# Designing a nanobody against molybdopterin synthase

The target was the catalytic subunit of molybdopterin synthase from Planctomycetota, an enzyme of molybdenum cofactor biosynthesis.

Target sequence: MSAAFSPVLLHEGPLPNDGPAFATGCGAVLTFEGVVRPSEPDGEAVRPLAALRYEAYEPMTTRELDRLRAACAAEFGATLAVEHSVGVVPVGACSFRLRVATPHRAAALACCGAFVDRMKRDVPLWKVPVWA

Starting nanobody: QVQLQESGGGLVQPGSSLRLSCAASGFTGTVLSMHWVRQAPGKGPEWVSSINGDDGSTNYATSVKGRFSISRDNPSKTLYLQMNSLRPEDSAVYYCAATVEYDVGGNEYTPHYRGQGTQVTVSS

Predicted starting complex, target first:
């Protein structure tokens, strides 16, 4: 179970299909994946992408992800594992994986929503479009 | 198009203060947060501070906490960074950045925007 307590991983390029083992003993386990979509806004118009390039600002990116993970763990009684890409991730590939384990389904769903919303707002991990 | 334009940089002596401004325009989505990021020559970029678009809560890198203050004037859409007790290690290009949320056709997008930067040099 030690992987659940080293729970923020940054990976160069697309995330692999499987993350580290995530055995918790909890009754609810939720996995959320962010996949690079074929377009992004460019001003007022949505424009086709080839990829997103994710820029991290270390050590702050990892520290802020872990701070958020710990805060959500405490707030929702959850165990979380967070994986995020840095560098270039092509359209269709996975750039983000969050796994949430709780005793009950409702807390896992609420935790996932809260984590994703706050990560988008608070964590310095920038997306730079690579246009098609 | 979203435009972010920084100003207020310059050459100052250690211990001085500067106030950076960032004029923001062209947003058609919801601003989730605004940030200051800096980059010194030969170093990676460093996040400095952020302000939450909803409740105005602020956060700071340890290296600047207690010396720098981020604020936003919502009517003018201007972001500020008050920098006090400046040190040579604060020398960098300072960038204003914004995280914006767009909902288009049931799809949620969260692009990031960054300005062109303003140079701050702290030198005796």
């Amino acid at each position: 179970m030690s992987a659940a307590f080293s729970p923020v991983l940054l990976h160069e390029g697309p995330l692999p299909n499987d993350g580290p083992a995530f055995a918790t003993g909890c009754g609810a386990v939720l996995t959320f994946e962010g996949v690079v979509r074929p377009s992004e806004p460019d001003g007022e118009a949505v424009r086709p992408l080839a990829a997103l390039r994710y820029e991290a600002y270390e050590p702050m990116t990892t520290r802020e992800l872990d701070r958020l993970r710990a805060a959500c763990a405490a707030e929702f009684g959850a165990t979380l594992a967070v994986e995020h890409s840095v560098g270039v991730v092509p359209v269709g590939a996975c750039s983000f994986r969050l796994r949430v384990a709780t005793p009950h389904r409702a807390a896992a769903l609420a935790c996932c929503g809260a984590f994703v919303d706050r990560m988008k707002r608070d964590v310095p991990l920038w997306k730079v479009p690579v246009w098609a | 198009q979203v435009q972010l334009q920084e100003s207020g940089g310059g050459l100052v002596q250690p211990g001085s203060s500067l106030r950076l401004s960032c004029a923001a325009s062209g947003f058609t989505g919801t601003v989730l947060s605004m940030h200051w990021v800096r980059q010194a020559p030969g170093k990676g970029p460093e996040w400095v501070s952020s302000i939450n678009g909803d409740d105005g809560s602020t956060n700071y890198a340890t290296s600047v906490k207690g010396r720098f203050s981020i604020s936003r004037d919502n009517p003018s859409k201007t972001l500020y960074l008050q920098m006090n007790s400046l040190r040579p290690e604060d020398s960098a290009v300072y960038y204003c950045a914004a995280t914006v949320e767009y909902d288009v056709g049931g799809n949620e997008y969260t692009p990031h925007y960054r300005g062109q930067g303003t140079q701050v040099t702290v030198s005796s």

The target's site combined a hydrophobic patch (Y57, M60, P124, W126), a charged helical stretch (K120, R121, D122) and a strand-and-loop segment from R37 to V46. The nanobody's framework covered the patch, CDR1 and CDR2 met target R121, and CDR3 reached from target W126 and K120 to the strand and loop. Numbering is sequential along each chain and follows no antibody scheme.

All structures and outcomes here were computed, and none was confirmed by experiment. Each design added mutations to the parent, meaning the best nanobody so far, and was compared with it.

## The hydrophobic patch and its rim

H35Y/Y113Q was predicted to bind much more weakly than the starting nanobody. H35 had rested against target W126, whereas Y113 had no consistent partner. A larger ring at 35 may have crowded the patch, but the variant could not be placed reliably enough to tell.

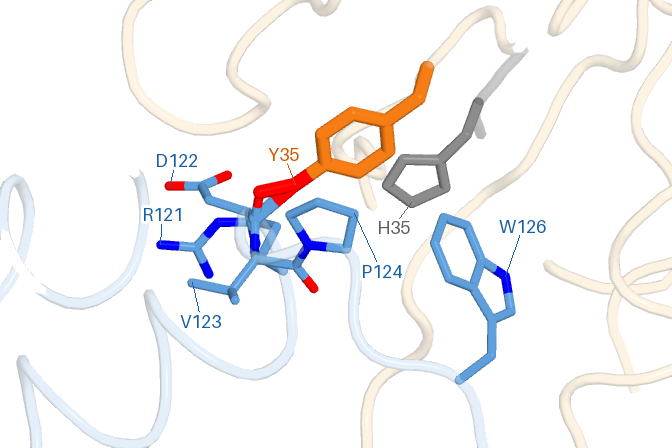
H35Y near target P124 and W126, with the old side chain gray, the new one orange and target residues blue. Only one of the repeated predictions is pictured each time, with dashes for its possible hydrogen bonds; a bond that most other predictions lack is treated as absent in the text.

N59I/Y102E was predicted to bind more tightly and became the parent. Position 59 traded a hydrogen bond to target E64 for packing against it, while 102 still only grazed target P41. Elsewhere, binder N52 gained a hydrogen bond to target D122, and binder D54 lost its salt bridge to target R121. Neither mutation could be credited alone.

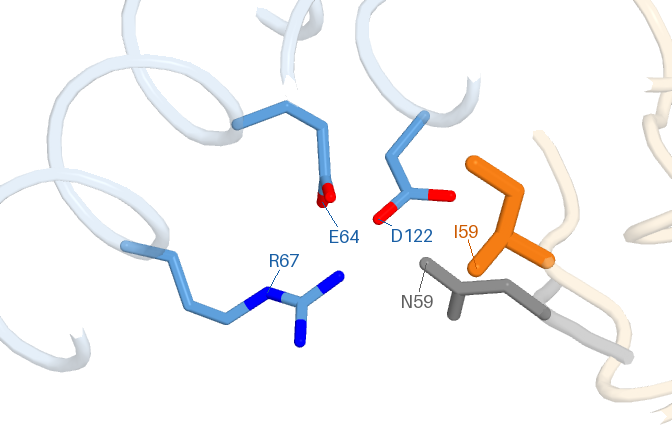
N59I beside target E64, R67 and D122.

## Around the charged helix

With N52D/E108W, computed binding went down sharply, and no dependable complex emerged. N52 had touched target R121 and bonded to D122, whose negative charge could repel an aspartate. Tryptophan at 108 also removed the charge that had paired with target K120.

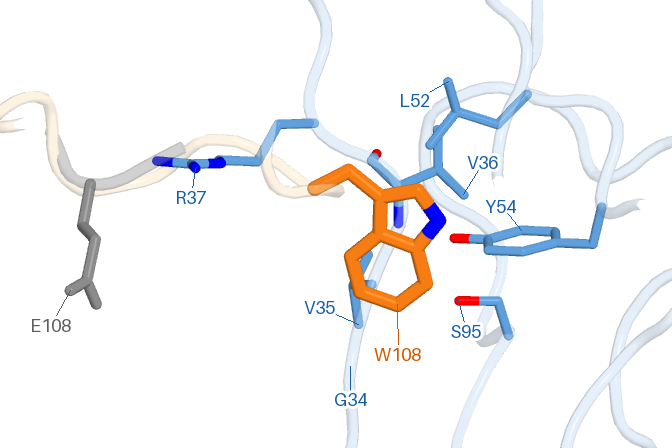
E108W overlaid on the parent's pose, near target V36, R37 and Y54.

S33D/N52Y was strongly disfavored by the calculation. Both original residues had lain against target R121, with S33 hydrogen bonding to its backbone. The new contacts were uncertain, but aspartate cannot normally donate a hydrogen bond as serine does, and tyrosine may have been too large.

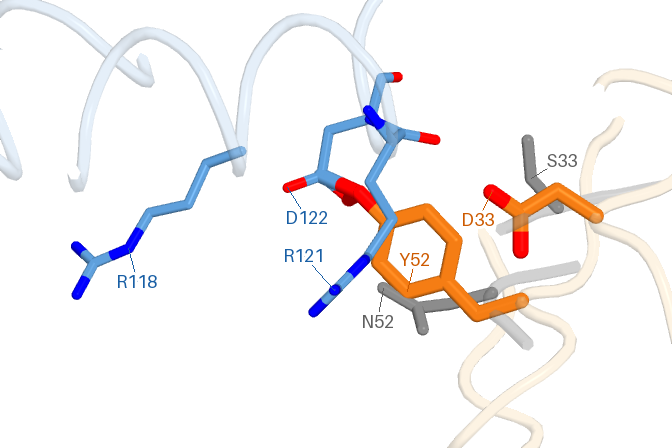
S33D and N52Y with target R118, R121 and D122.

D54W/T110E scored far below the parent. D54 had only brushed target R121, while T110 had packed against target K120 and used its backbone to bond to K127. Added bulk at 54 or a partly buried charge at 110 could have been responsible, though the binding geometry was unresolved.

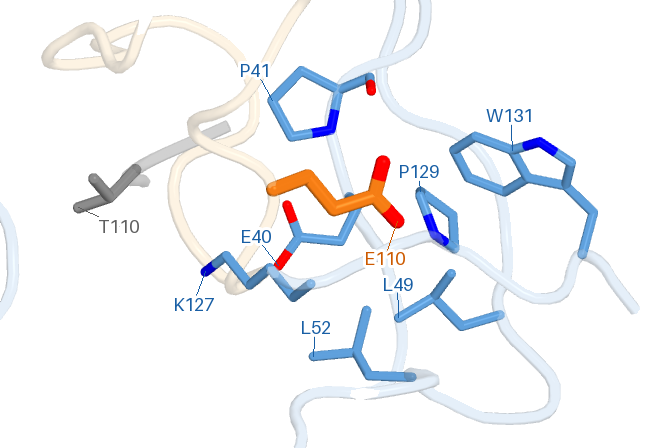
T110E overlaid on the parent's pose, near target E40, P41 and K127.

## CDR3 along the strands

E108V/H112Y was predicted to impair binding severely, leaving no trustworthy arrangement of the chains. Valine could not keep the salt bridge from 108 to target K120. H112 had sat against target W126, where the longer tyrosine may not have fitted.

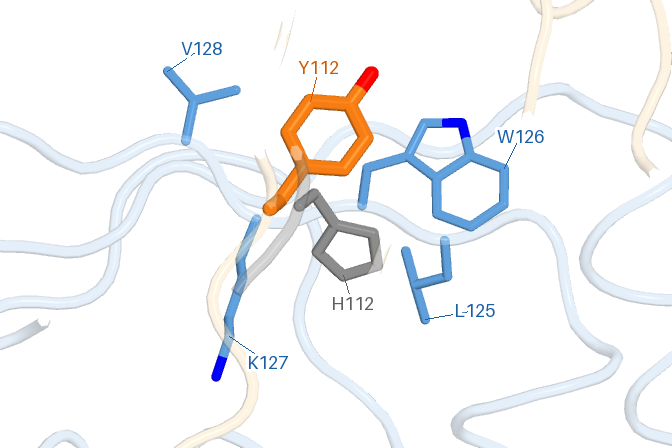
H112Y beside target L125, W126 and K127.

E108Q/Y109F left computed binding about unchanged, so the parent stayed. Q108 lost the salt bridge to target K120 but kept its backbone hydrogen bond to target R37. F109 retained tyrosine's packing against target R37, E40 and P41, and added V46. Both the charge at 108 and the hydroxyl at 109 therefore looked dispensable.

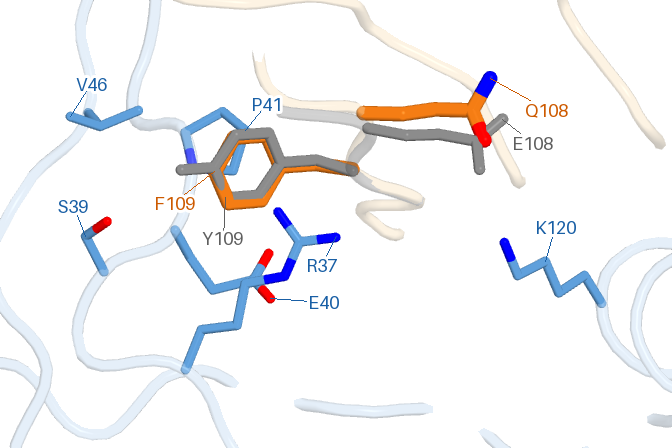
E108Q and Y109F among target R37, E40, P41, V46 and K120.

S33R/Y109I was predicted to bind far more weakly, and its position on the target was uncertain. Arginine was probably too large for serine's place against the backbone of target R121. Branched isoleucine may also have been a poor substitute for the flat ring that had covered target R37, E40 and P41.

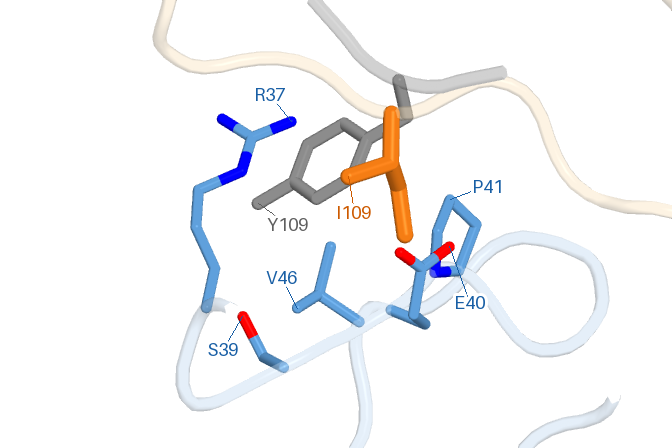
Y109I overlaid on the parent's pose, with target R37, E40 and P41.

For G53L/V104I, computed binding fell steeply and no reliable complex was found. G53 had made no lasting contact and V104 had touched target V46, so the contacts explained little. Replacing glycine may have strained the CDR2 turn.

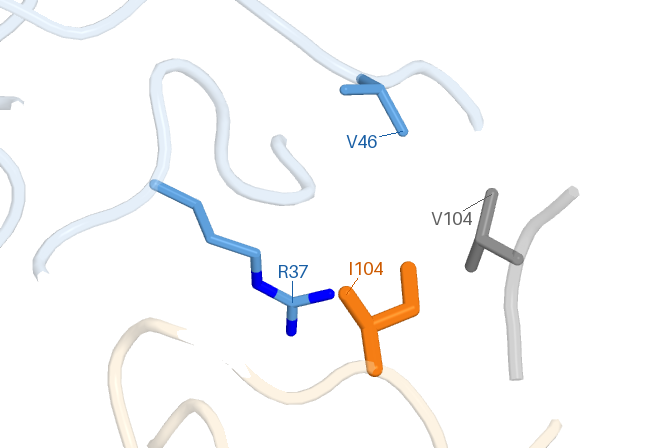
V104I overlaid on the parent's pose, near target R37 and V46.

T110W/P111S scored above the parent and was carried forward. W110 kept the packing against target K120 and the backbone bond to K127, while S111 lightly touched target P41, where proline had made no steady contact. Binder I59 gained packing against target M60 and P124, although binder H35 and V37 lost contact with target W126. An indole can cover a lysine's aliphatic stem, and removing proline frees the backbone, so either mutation might have helped.

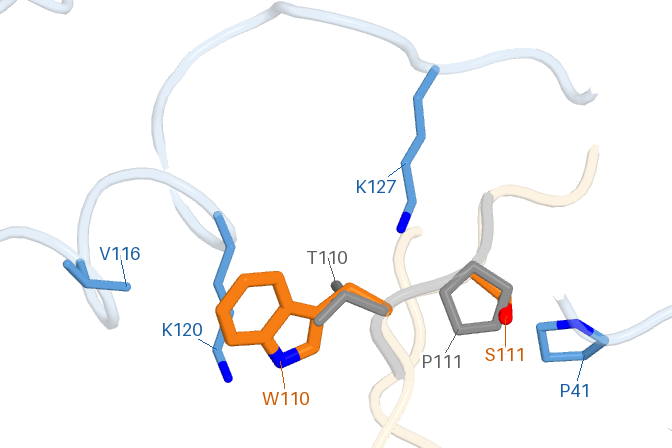
T110W and P111S with target P41, V116, K120 and K127.

## The loops flanking target K120 and R121

N52S/E102R was favored by the calculation and became the parent. S52 hydrogen bonded to target R121, replacing asparagine's packing there and its bond to target D122. R102 reached the backbone of target G43, whereas glutamate had lacked a stable partner. The model also gained salt bridges from binder D54 and E108 to target R121 and K120, respectively, and a hydrogen bond from binder H112 to target W126.

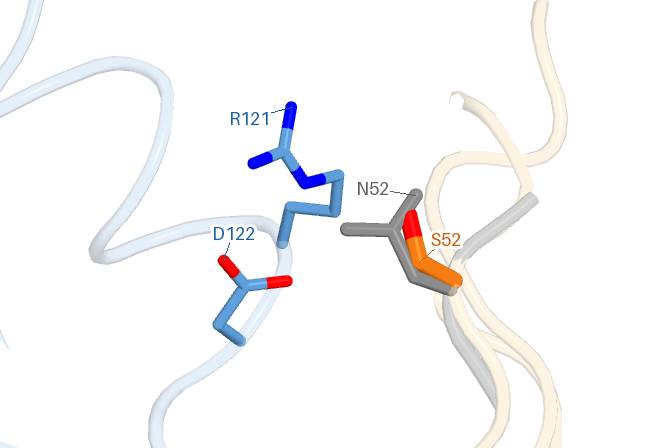
N52S beside target R121 and D122.

L32Y/E108W was predicted to bind more weakly. Leucine had packed against target K120 and R121, but tyrosine touched only K120. W108 kept the backbone bond to target R37 without the salt bridge, and binder H112 lost its bond to the backbone of target K127. Since glutamine had been tolerated at 108, poor fit of the larger rings seemed a likelier cause than lost charge.

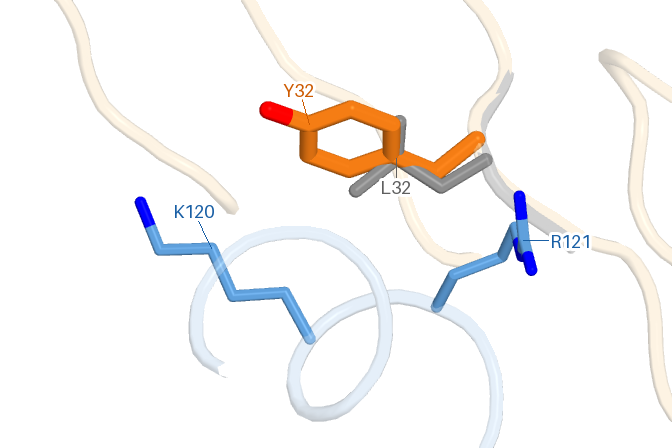
L32Y next to target K120 and R121.

I59N/W110T, which restored two starting residues, scored about level with the parent and was not kept. N59 again hydrogen bonded to target E64 instead of packing against M60 and E64. T110 held the backbone bond to target K127 but lost tryptophan's packing. Binder H35 and V37 returned to target W126, perhaps compensating.

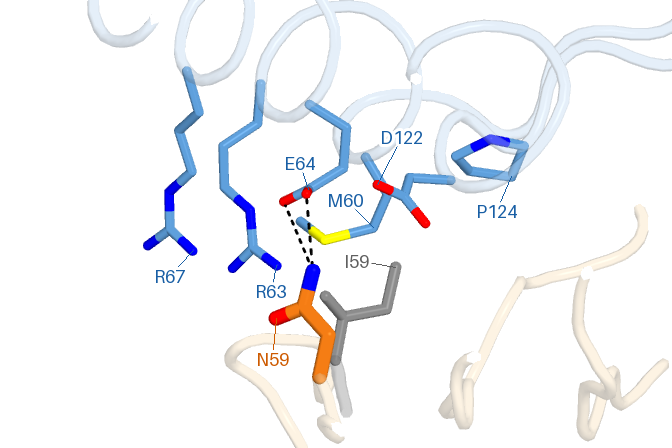
I59N among target M60, R63, E64 and P124.

R102Y/E108Q made little difference to computed binding, and the parent was retained. Y102 gave up the hydrogen bond to target G43, and Q108 lost the salt bridge to target K120 while keeping its backbone bond to R37. Neither lost interaction appeared to contribute much, as is common for polar contacts that compete with water.

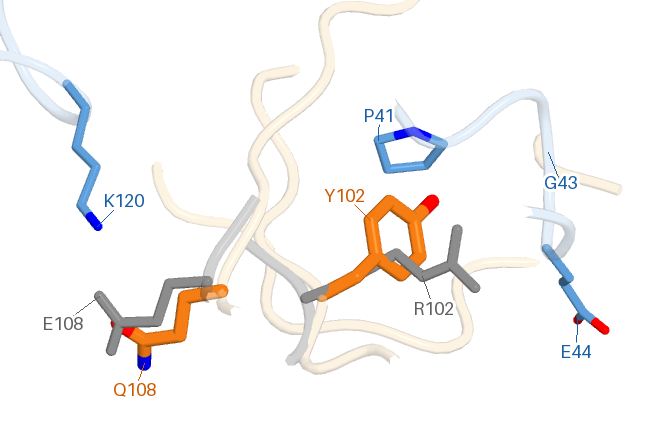
R102Y and E108Q with target P41, G43, E44 and K120.

## CDR1 and the ends of CDR3

L32Q/H112V was heavily disfavored by the calculation. Q32 still touched target R121 but no longer K120. V112 stayed against target W126, yet lost histidine's hydrogen bonds to that residue and to the K127 backbone, along with its packing against K127. Binder I59 also came away from target M60 and E64, suggesting a wider loosening.

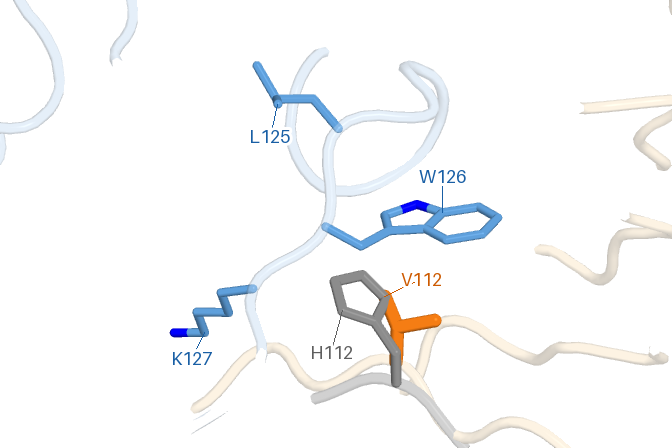
H112V beside target L125, W126 and K127.

Y109R/H112Y sent computed binding far down, with no credible placement on the target. Arginine at 109 would have put a positive charge near target R37, where the aromatic ring had packed. Tyrosine at 112 probably could not reproduce histidine's hydrogen bonds to target W126 and K127.

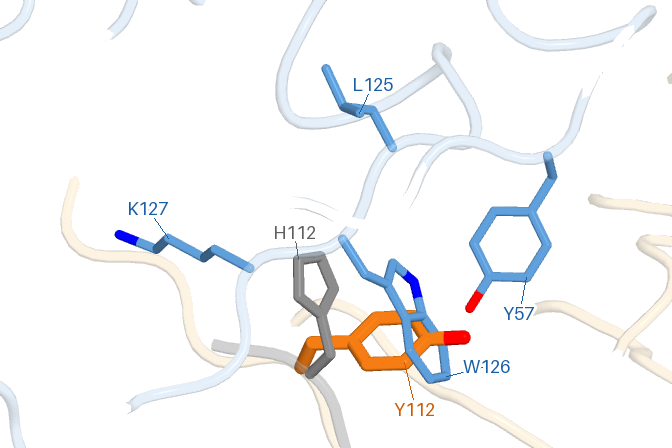
H112Y overlaid on the parent's pose, near target Y57, W126 and K127.

S33E/E101W was predicted to impair binding greatly. S33 had bonded to the backbone of target R121, and E101 had formed a salt bridge with target K120. Both anchors on the helix were plausibly disrupted, although the new contacts could not be read.

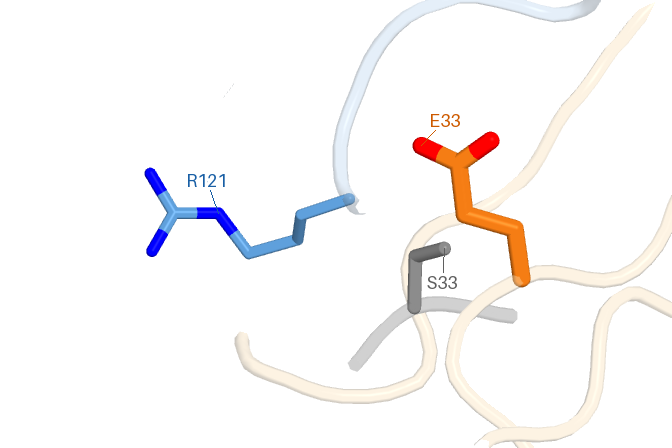
S33E next to target R121.

E108S/Y109L scored far below the parent and gave no well-defined complex. Serine removed the salt bridge to target K120, and leucine replaced the ring lying against target R37, E40 and P41. The contrast with E108Q/Y109F suggested a need for that ring, though shortening 108 may also have mattered.

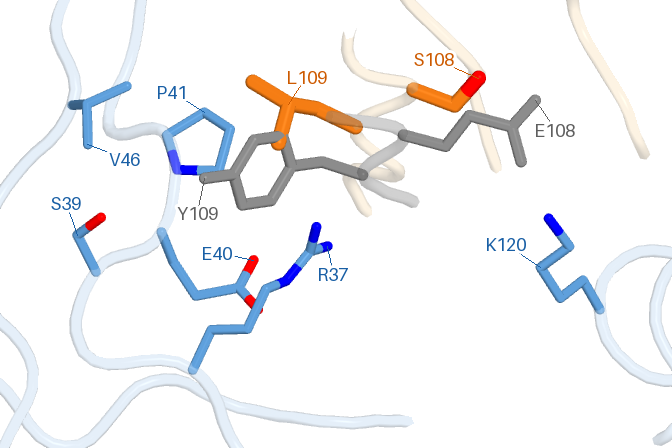
E108S and Y109L overlaid on the parent's pose, with target R37, E40, P41 and K120.

## The whole interface

The best design carried N52S/N59I/Y102R/T110W/P111S. It was predicted to bind much more tightly than the starting nanobody, and its interface was modelled with confidence.

Final nanobody: QVQLQESGGGLVQPGSSLRLSCAASGFTGTVLSMHWVRQAPGKGPEWVSSISGDDGSTIYATSVKGRFSISRDNPSKTLYLQMNSLRPEDSAVYYCAATVERDVGGNEYWSHYRGQGTQVTVSS

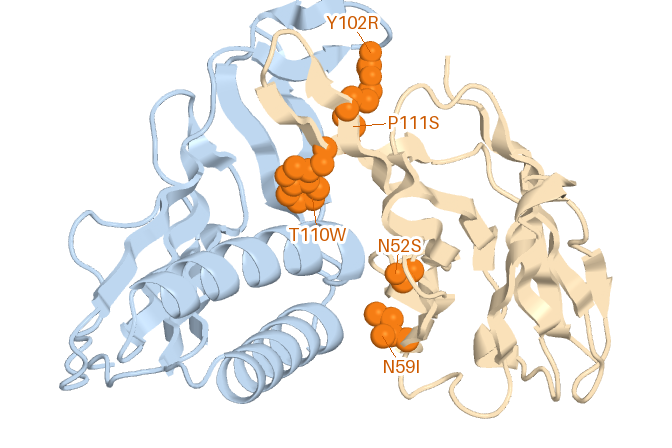
The final complex, with the target pale blue, the binder pale orange and side chains that differ from the start as orange spheres.

Because mutations came in pairs, preferences at single positions remain inferences. At the target's K120 and R121, the predictions favored a binder with aliphatic L32, small hydrogen-bonding S33 and S52, and acidic D54 and E101. They also favored an aromatic ring at 109 against target R37, E40 and P41, and histidine at 112 against target W126 and K127. Binder P45, W47 and A97 covered the hydrophobic patch but were never varied.

The calculation allowed more freedom elsewhere on the binder: isoleucine or asparagine at 59, arginine or tyrosine at 102, glutamate or glutamine at 108, and tryptophan or threonine at 110, with the last two positions bonding through their backbones. It disfavored designs with a charge at 33, a bulky aromatic at 32, 35, 52, 54, 101 or 108, a nonaromatic residue at 109, or tyrosine or valine in place of H112.